The target is the thiol:disulfide interchange protein TlpA from Paracoccaceae.

Target sequence: MKLSRRHTLLGLAASMASPAFADKGAVGTPLPFAADLAQTVENGPSALALKIKDEDKQPVDIANWLGSWTLLSFWAPWCKQCRNEMPSIARMNRQLDHKRVRLLPLAFDWRGPYFVRKFLDEINVTDLPVYMGDGENLDATLGLSRLPTTAILDPEGVLRFTIAGEAIWDDEKTLTWLNSLEI

Starting minibinder sequence: QLSSEISFKDLFKIEREIIDRIKPVIAATKSPKKAYKAMNRIQKEVIASYGYEVVSAGYYDLDDYDDDDYDDDEDFDFDLEWFKRFLKEQ

Co-folded model of the target and the binder:
């Protein structure tokens, strides 16, 4: 079966278009930069109680990310705004110093990790891992209530920033901000 | 207007309702393409009933594809038998 031209073009064009217009969610409305959406969280909770499963549905401990900043990106394949920002998240991740800042994409899909992997392959985002979250646990642990959201955890696993809503992640302002995060 | 940001509180209700509606339709379906279209339709209907903007539920966006009878079910990349077994576990 042929792929939709919209799906194929979005997956293929993500690295070639200007940051603002390549990742438009709604027609004619530019997406904001993630650095402009970021909200500081004072006295944020610890993320250490998060429940995470890998692509094989095996538990994974978020403590494996301690010692660096963690970009905890909550998304779902059926979520339009999540899909709109995923290509720029992938482009951002290719430009980060992973010793300092690491991406943890946490997917929510009732069909499980097999479908999530197939979706990432379809949009040509093949270099991201598949991790599955538990939405009730996420809300209970971090007090976050909507998709898309990115939670930024410090090197001790404490929530320091939230970015709620779709954004562009690979613009110069956002990359400069993320590179300024000190361990 | 439909919301573009989905609440986690609603997510569990949406997911359960989708699964409950999809099970009997998929059990009765022998065509992978028809099963995939039914899955997309049901997911879009349920998410929209909660007031959220929705996109395709699958690898392919068949709802935005021309519905001409140009394509057939031959070589459609959706493992229906695997999906039926998956749903029995839900």
């Amino acid at each position: 079966m042929k792929l939709s031209r919209r799906h194929t073009l979005l997956g293929l064009a993500a690295s070639m278009a200007s940051p603002a217009f390549a990742d438009k969610g709604a027609v004619g409305t530019p997406l904001p930069f993630a650095a402009d959406l970021a909200q500081t969280v004072e006295n944020g909770p610890s993320a250490l109680a998060l429940k995470i499963k890998d692509e094989d549905k095996q538990p994974v401990d978020i403590a494996n990310w301690l010692g660096s900043w963690t970009l905890l990106s909550f998304w779902a394949p059926w979520c339009k705004q999540c899909r709109n920002e995923m290509p720029s998240i992938a482009r951002m991740n290719r430009q980060l110093d992973h010793k300092r800042v690491r991406l943890l994409p946490l997917a929510f899909d009732w069909r499980g990790p097999y479908f999530v992997r197939k979706f990432l392959d379809e949009i040509n985002v093949t270099d991201l891992p598949v991790y599955m979250g538990d939405g009730e646990n996420l809300d209970a642990t971090l007090g976050l209530s909507r998709l898309p959201t990115t939670a930024i955890l410090d090197p001790e696993g404490v929530l320091r920033f939230t970015i709620a809503g779709e954004a562009i992640w690979d613009d110069e302002k956002t990359l400069t901000w993320l590179n300024s995060l000190e361990i | 207007q439909l919301s573009s940001e989905i609440s986690f509180k609603d997510l569990f209700k949406i997911e359960r309702e989708i699964i409950d509606r999809i099970k009997p339709v998929i059990a009765a379906t022998k065509s992978p393409k028809k099963a995939y279209k039914a899955m997309n339709r049901i997911q879009k209907e349920v998410i929209a009933s909660y007031g959220y903007e929705v996109v395709s539920a699958g690898y392919y966006d068949l709802d935005d594809y021309d519905d001409d009878d140009y394509d057939d079910d031959e070589d459609f990349d959706f493992d229906l038998e695997w999906f039926k077994r998956f749903l029995k576990e839900q």

All structures and binding effects described here are computed predictions, not laboratory measurements.

## Variant 1: I18L+Y60M+L87Q

I18L+Y60M+L87Q leaves computed binding about the same, so the starting design remains the parent sequence. In binder helix 1, L18 rests against target W110 as isoleucine did, a conservative exchange of aliphatic side chains. Binder loop position 60 moves from target L3 to F115 as the pose shifts, and Q87 in helix 3 loses the leucine's faint contact with target W110. Other contacts come and go, with no clear net effect.

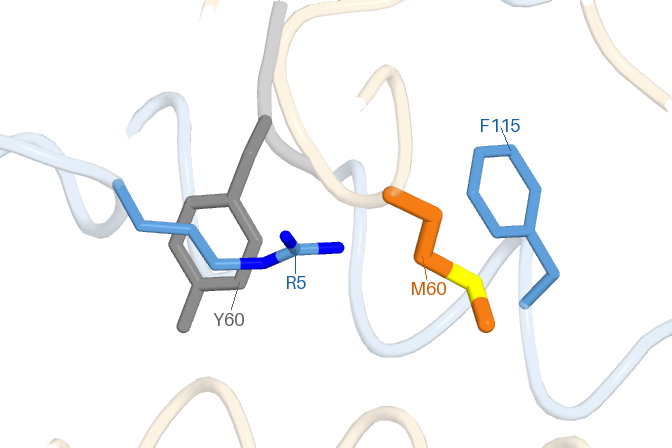
Y60M near target R5 and F115, with the old binder laid onto the new pose, the old side chain gray, the new one orange and target residues blue. Throughout, dashed lines are the polar contacts of just the one model drawn; only those that persist from model to model count as bonds in the text.

## Variant 2: E5Q+F8Y+W82N

E5Q+F8Y+W82N ranks about level with the parent sequence and is not kept. Binder F8, in helix 1, occupies a pocket formed by target F108, L138 and the L144 to L147 loop. Tyrosine keeps most of that fit and adds a hydrogen bond to the target R146 backbone, suggesting that a similar ring is tolerated. The binder also gives up the E5 salt bridge to target R146 and the W82 contact with target Y114, although gains elsewhere could mask their cost.

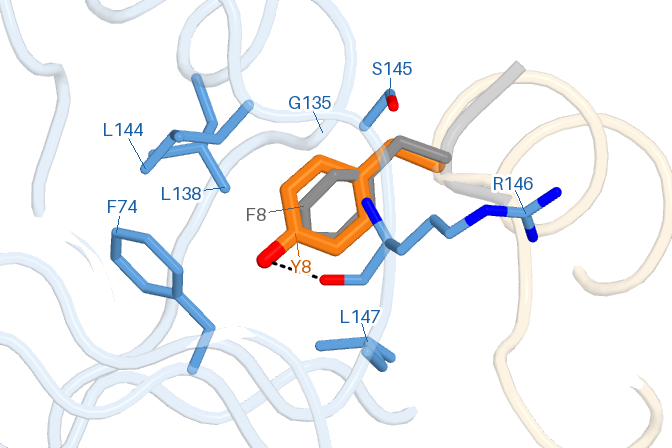
F8Y among target F74, L138 and L144 to L147.

## Variant 3: F12P+I22V+M39Q

With F12P+I22V+M39Q, computed binding goes up, and this becomes the parent sequence. In binder helix 2, M39 lay against target W110 and R111, whereas Q39 hydrogen-bonds to R111. An amide is a plausible partner for arginine, which may explain the gain, but the mutation is not tested alone. In helix 1, the smaller V22 still reaches target W110, and P12 replaces a phenylalanine that only grazed target E136.

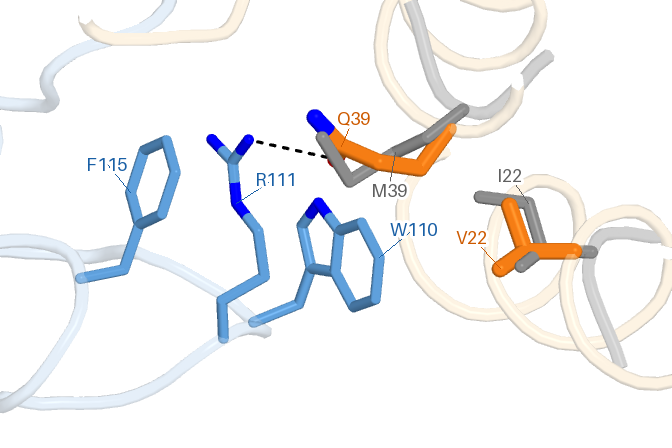
M39Q and I22V with target W110, R111 and F115.

## Variant 4: F8H+S56A+Y59M

F8H+S56A+Y59M ranks lower and is dropped. Binder H8 makes hydrogen bonds to the target backbone at G135 and L144 but loses F108 and L147, so the smaller, more polar ring may fill the pocket less well. In the binder's long loop, A56 lacks the backbone hydrogen bond to target R83, and M59 makes only glancing contacts where tyrosine leaned on target F119 and E122. Any of these losses could contribute.

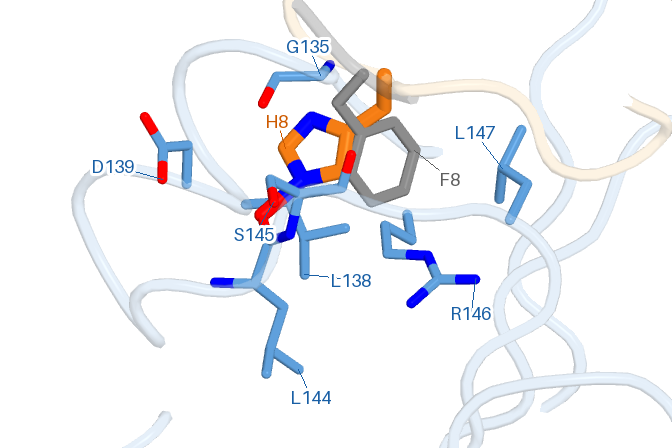
F8H beside target G135, L138, D139 and L144 to L147.

## Variant 5: Q43I+I47V

Computed binding goes down sharply with Q43I+I47V, and the parent sequence stays. Both original helix 2 residues touch target W78, and binder Q43 also hydrogen-bonds to target W110. The variant cannot be placed reliably on the target, so its contacts are unknown. Isoleucine cannot make a side-chain hydrogen bond and valine shortens the reach at position 47, either of which could undermine this patch.

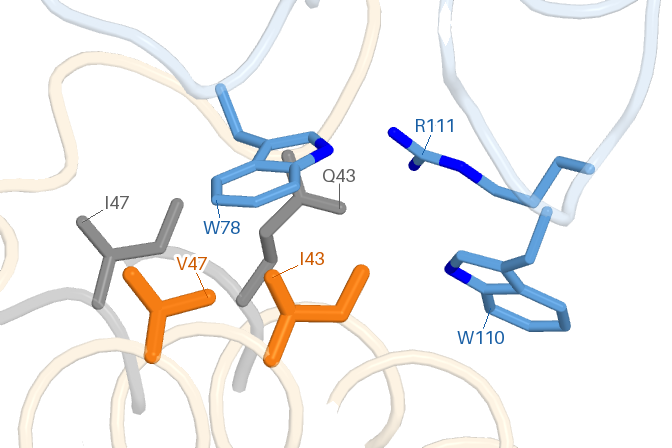
Q43I and I47V with target W78, W110 and R111.

## Variant 6: V22M+L87V

V22M+L87V makes no appreciable difference to the ranking and is not carried forward. Binder M22 meets target W110 as valine did, while position 87 stays at the fringe of that ring. Isoleucine, valine and methionine all reach the tryptophan from position 22, which suggests some freedom in the shape of this hydrophobic side chain.

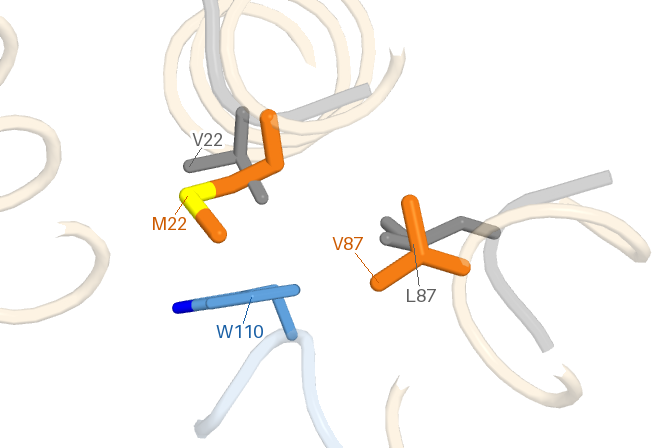
V22M and L87V around target W110.

## Variant 7: I6Y+Q39D+V55K

I6Y+Q39D+V55K ranks below the parent sequence, which is retained. The new contacts look attractive: binder Y6, in the N-terminal loop, extends from target W78 to C79 and L147, and D39 forms a salt bridge with target R111. However, binder Q43 switches its hydrogen bond from target W110 to R111. Binder K55 also loses valine's contact with target W78 and puts a positive charge beside target K80 and R83. These costs may outweigh the additions.

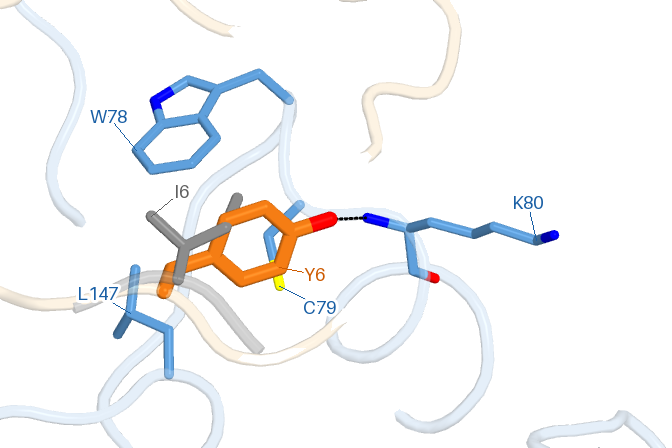
I6Y with target W78, C79, K80 and L147.

## Variant 8: Y59Q+F83V

Y59Q+F83V ranks higher and becomes the parent sequence. The mutated sites do not explain why, since both lose contacts. Binder Q59 leaves target F119 and E122, and V83 in helix 3 no longer reaches target W110 and R111. The gain may come from the shifted pose, in which binder F8 meets target F74, K9 meets target D139 and L11 regains target F108, although Q39 loses its hydrogen bond.

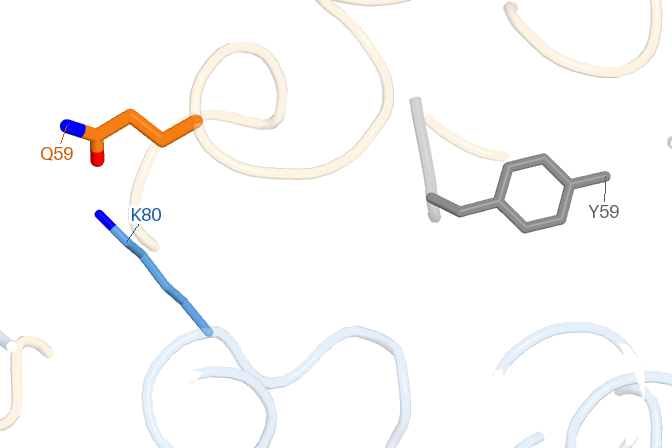
Y59Q near target K80, with the old binder laid onto the new pose.

## Variant 9: Q1M+L11Y+Q39N

Q1M+L11Y+Q39N sends computed binding far down and is discarded. In binder helix 1, L11 sits against target W78 and F108. Tyrosine keeps these and adds hydrogen bonds to the target backbone at D109 and W110, but the pose shifts, separating binder K9 from target D139 and binder V22 from target W110. The larger ring may be displacing its own helix. The shorter N39 also loosens contact with target W110, while position 1 is peripheral either way.

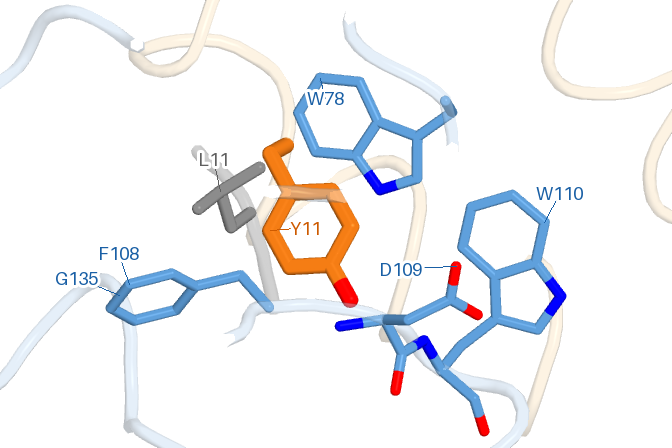
L11Y among target W78, F108, D109 and W110.

## Variant 10: Q43Y+V55D

Q43Y+V55D ranks far lower, leaving the parent sequence in place. No dependable arrangement of the complex emerges. In the parent, binder Q43 lies against target W78 and hydrogen-bonds to W110 and R111, a role a bulky tyrosine may be unable to fill. Any attraction between binder D55 and target K80 is evidently not enough to compensate. As in variant 5, suspicion falls on losing Q43, though neither variant isolates it.

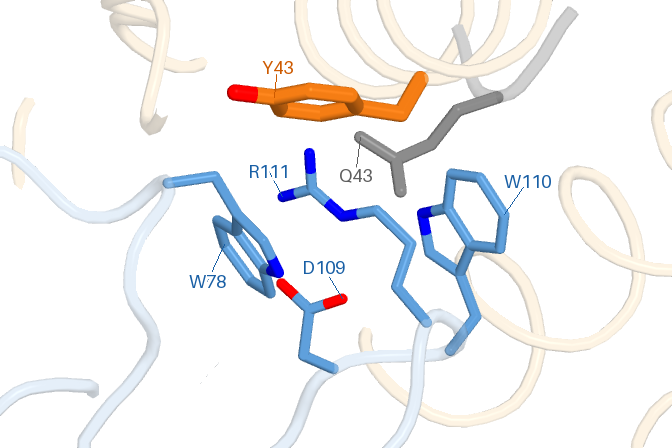
Q43Y with target W78, D109, W110 and R111.

## Variant 11: E15Q+Y60F

For E15Q+Y60F, computed binding goes down, so neither mutation is kept. Binder Q15 in helix 1 touches target W110 as glutamate did, and F60 loses only a marginal contact with target R83. The variant removes a negative charge and a hydroxyl, and the pose shifts, but the contacts offer no clear explanation for the drop.

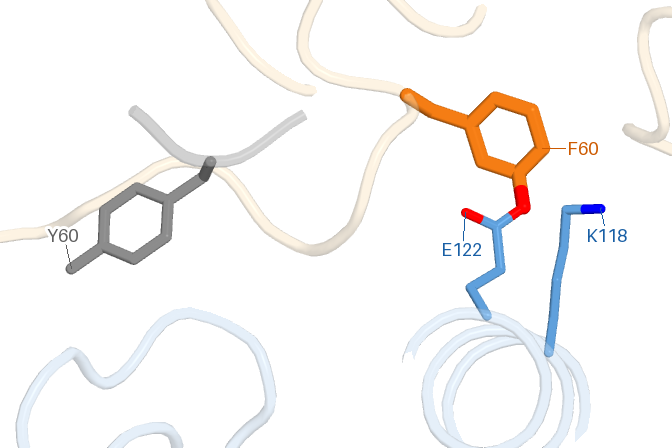
Y60F near target K118 and E122, with the old binder overlaid on the new pose.

## Variant 12: L2Y+V55W+D77N

L2Y+V55W+D77N ranks lower and is set aside. Binder W55 spreads across target W78, K80, R83 and F119, where valine touched only K80. Meanwhile, binder Y2 loses the leucine's contact with target R146, and N77 keeps a backbone hydrogen bond to target K118 while removing a like charge near E122. Much of this looks favorable, so the cost may lie at position 2 or in the accompanying shift of pose.

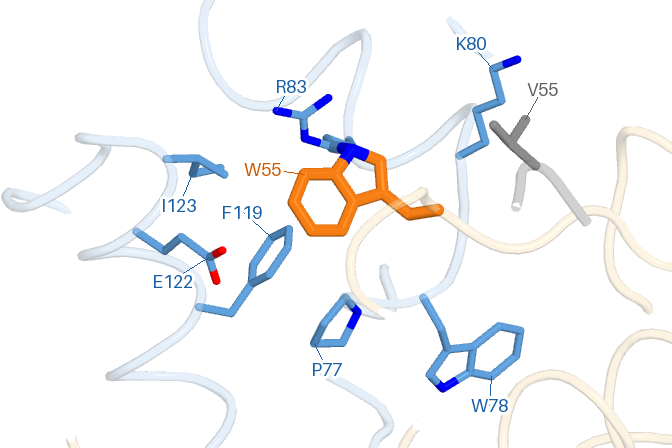
V55W with target W78, K80, R83 and F119, the old binder laid onto the new pose.

## Variant 13: L2Y+F8I

Computed binding goes down with L2Y+F8I, and the parent sequence is unchanged. Binder I8 still touches target L138 and part of the nearby loop, but loses F74, G135 and L144. A branched aliphatic side chain probably cannot fill the space that a flat ring does. Binder Y2 again loses target R146, so F8I cannot take all the blame.

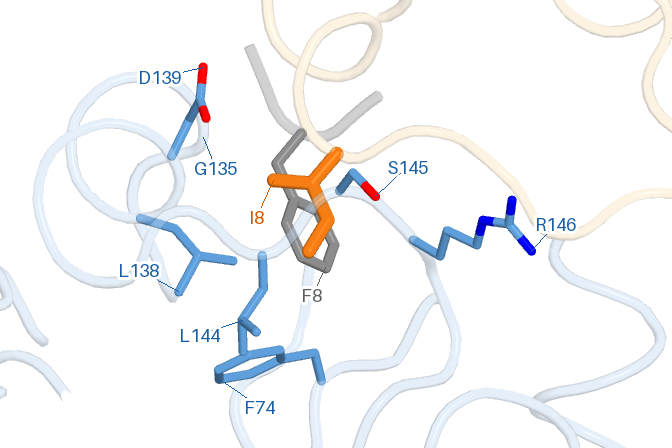
F8I among target F74, G135, L138 and L144 to R146.

## Variant 14: S7L+I18H+D61E

S7L+I18H+D61E falls far lower in the ranking and is not adopted. Binder H18 keeps contact with target W110 and adds a hydrogen bond, but brings a polar ring into a largely hydrophobic cluster, and neighboring V22 loses that tryptophan as the pose shifts. Binder E61 lacks the salt bridge that aspartate made with target R83, despite having the same charge. Position 7 stays marginal, making the other mutations the likelier causes.

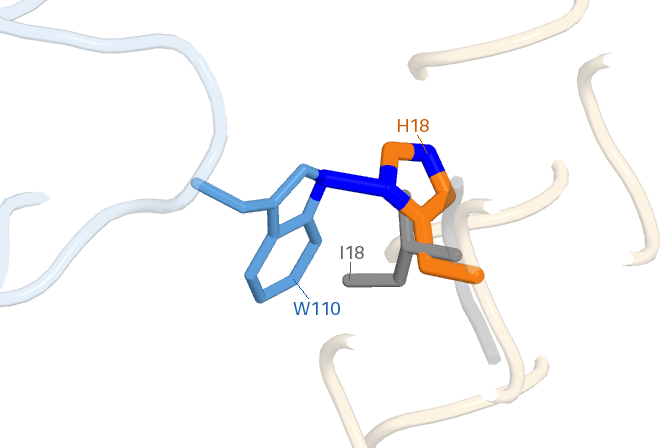
I18H beside target W110, with the old binder overlaid on the new pose.

## Variant 15: F8R+Y60W

F8R+Y60W ranks lower, so the parent sequence stands. Binder R8 makes a backbone hydrogen bond to target S145 but has none of the phenylalanine's pocket contacts, consistent with the cost of placing a charge among hydrophobic residues. Binder W60 reaches target F115, though the binder now adopts a different pose, making individual effects hard to separate.

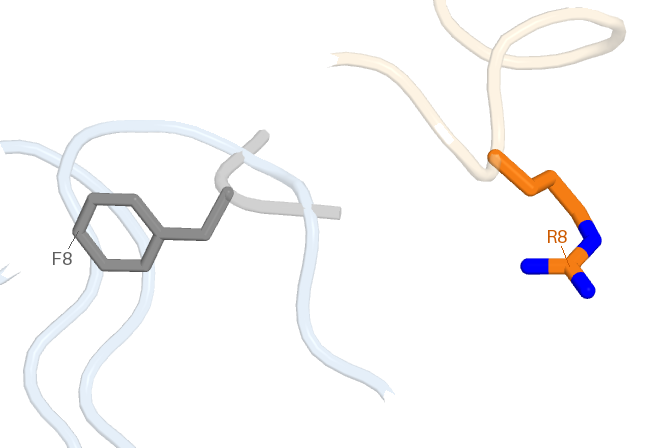
F8R with the old binder laid onto the new pose and no target residue close enough to draw.

## Variant 16: I47F+Q59Y+V83F

With I47F+Q59Y+V83F, computed binding goes up, and all three mutations are kept. Binder F47 offers target W78 an aromatic ring in place of isoleucine. The restored F83 again meets target W110 and R111, while Y59 only skims target F119 and E122. As the pose shifts, binder Q39 recovers its hydrogen bond to target R111 and V54 reaches target W78.

Because the variant 8 mutations are reversed, this sequence differs from variant 3 only by I47F. Its advantage over that design therefore belongs to F47, plausibly through a broader surface against the tryptophan.

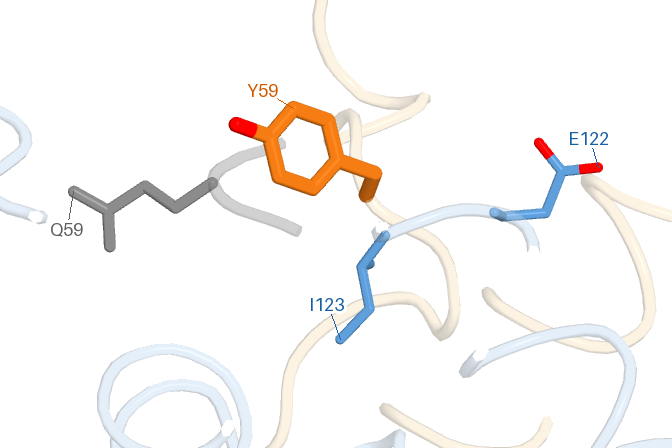
Q59Y near target E122 and I123, with the old binder laid onto the new pose.

## What the predictions favor

Variant 16 is the best design overall, carrying F12P+I22V+M39Q+I47F and ranking far higher than the start, with a confidently predicted interface.

Final sequence: QLSSEISFKDLPKIEREIIDRVKPVIAATKSPKKAYKAQNRIQKEVFASYGYEVVSAGYYDLDDYDDDDYDDDEDFDFDLEWFKRFLKEQ

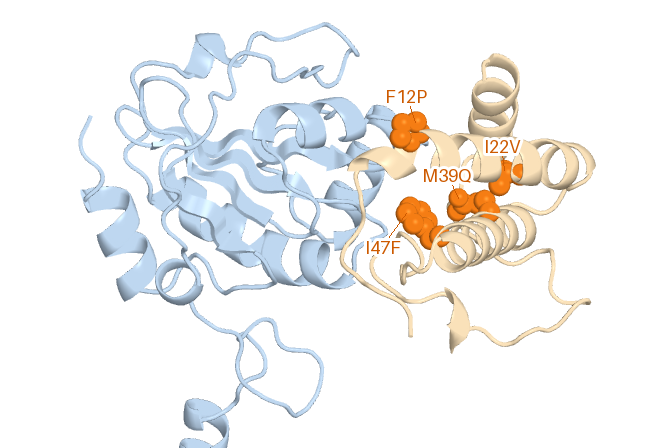
The final complex, with the target pale blue, the binder pale orange and side chains that differ from the start as orange spheres.

The predictions favor a binder that surrounds target W78 and W110 with mostly hydrophobic side chains. Binder I6, L11, F47, V54 and V55 cover the first, with phenylalanine preferred to isoleucine at 47. Binder E15, I18, I19, V22, F83 and F86 cover the second. Glutamine at binder position 43 links the two patches, and glutamine at 39 adds a hydrogen bond to target R111. The pocket around target L138 suits phenylalanine at binder position 8 and appears to tolerate tyrosine. Binder K9 and D77 supply salt bridges to target D139 and K118, respectively.

What to avoid is less certain, because the mutations come in groups. The largest predicted losses accompany replacing binder Q43, enlarging L11 to tyrosine or putting histidine at 18. Variants with histidine, isoleucine or arginine at 8, or a charged or very bulky residue at 55, also rank lower. Extra contacts at one site often come with losses at another, so the predictions favor side chains that fit while keeping both tryptophans and the pocket covered.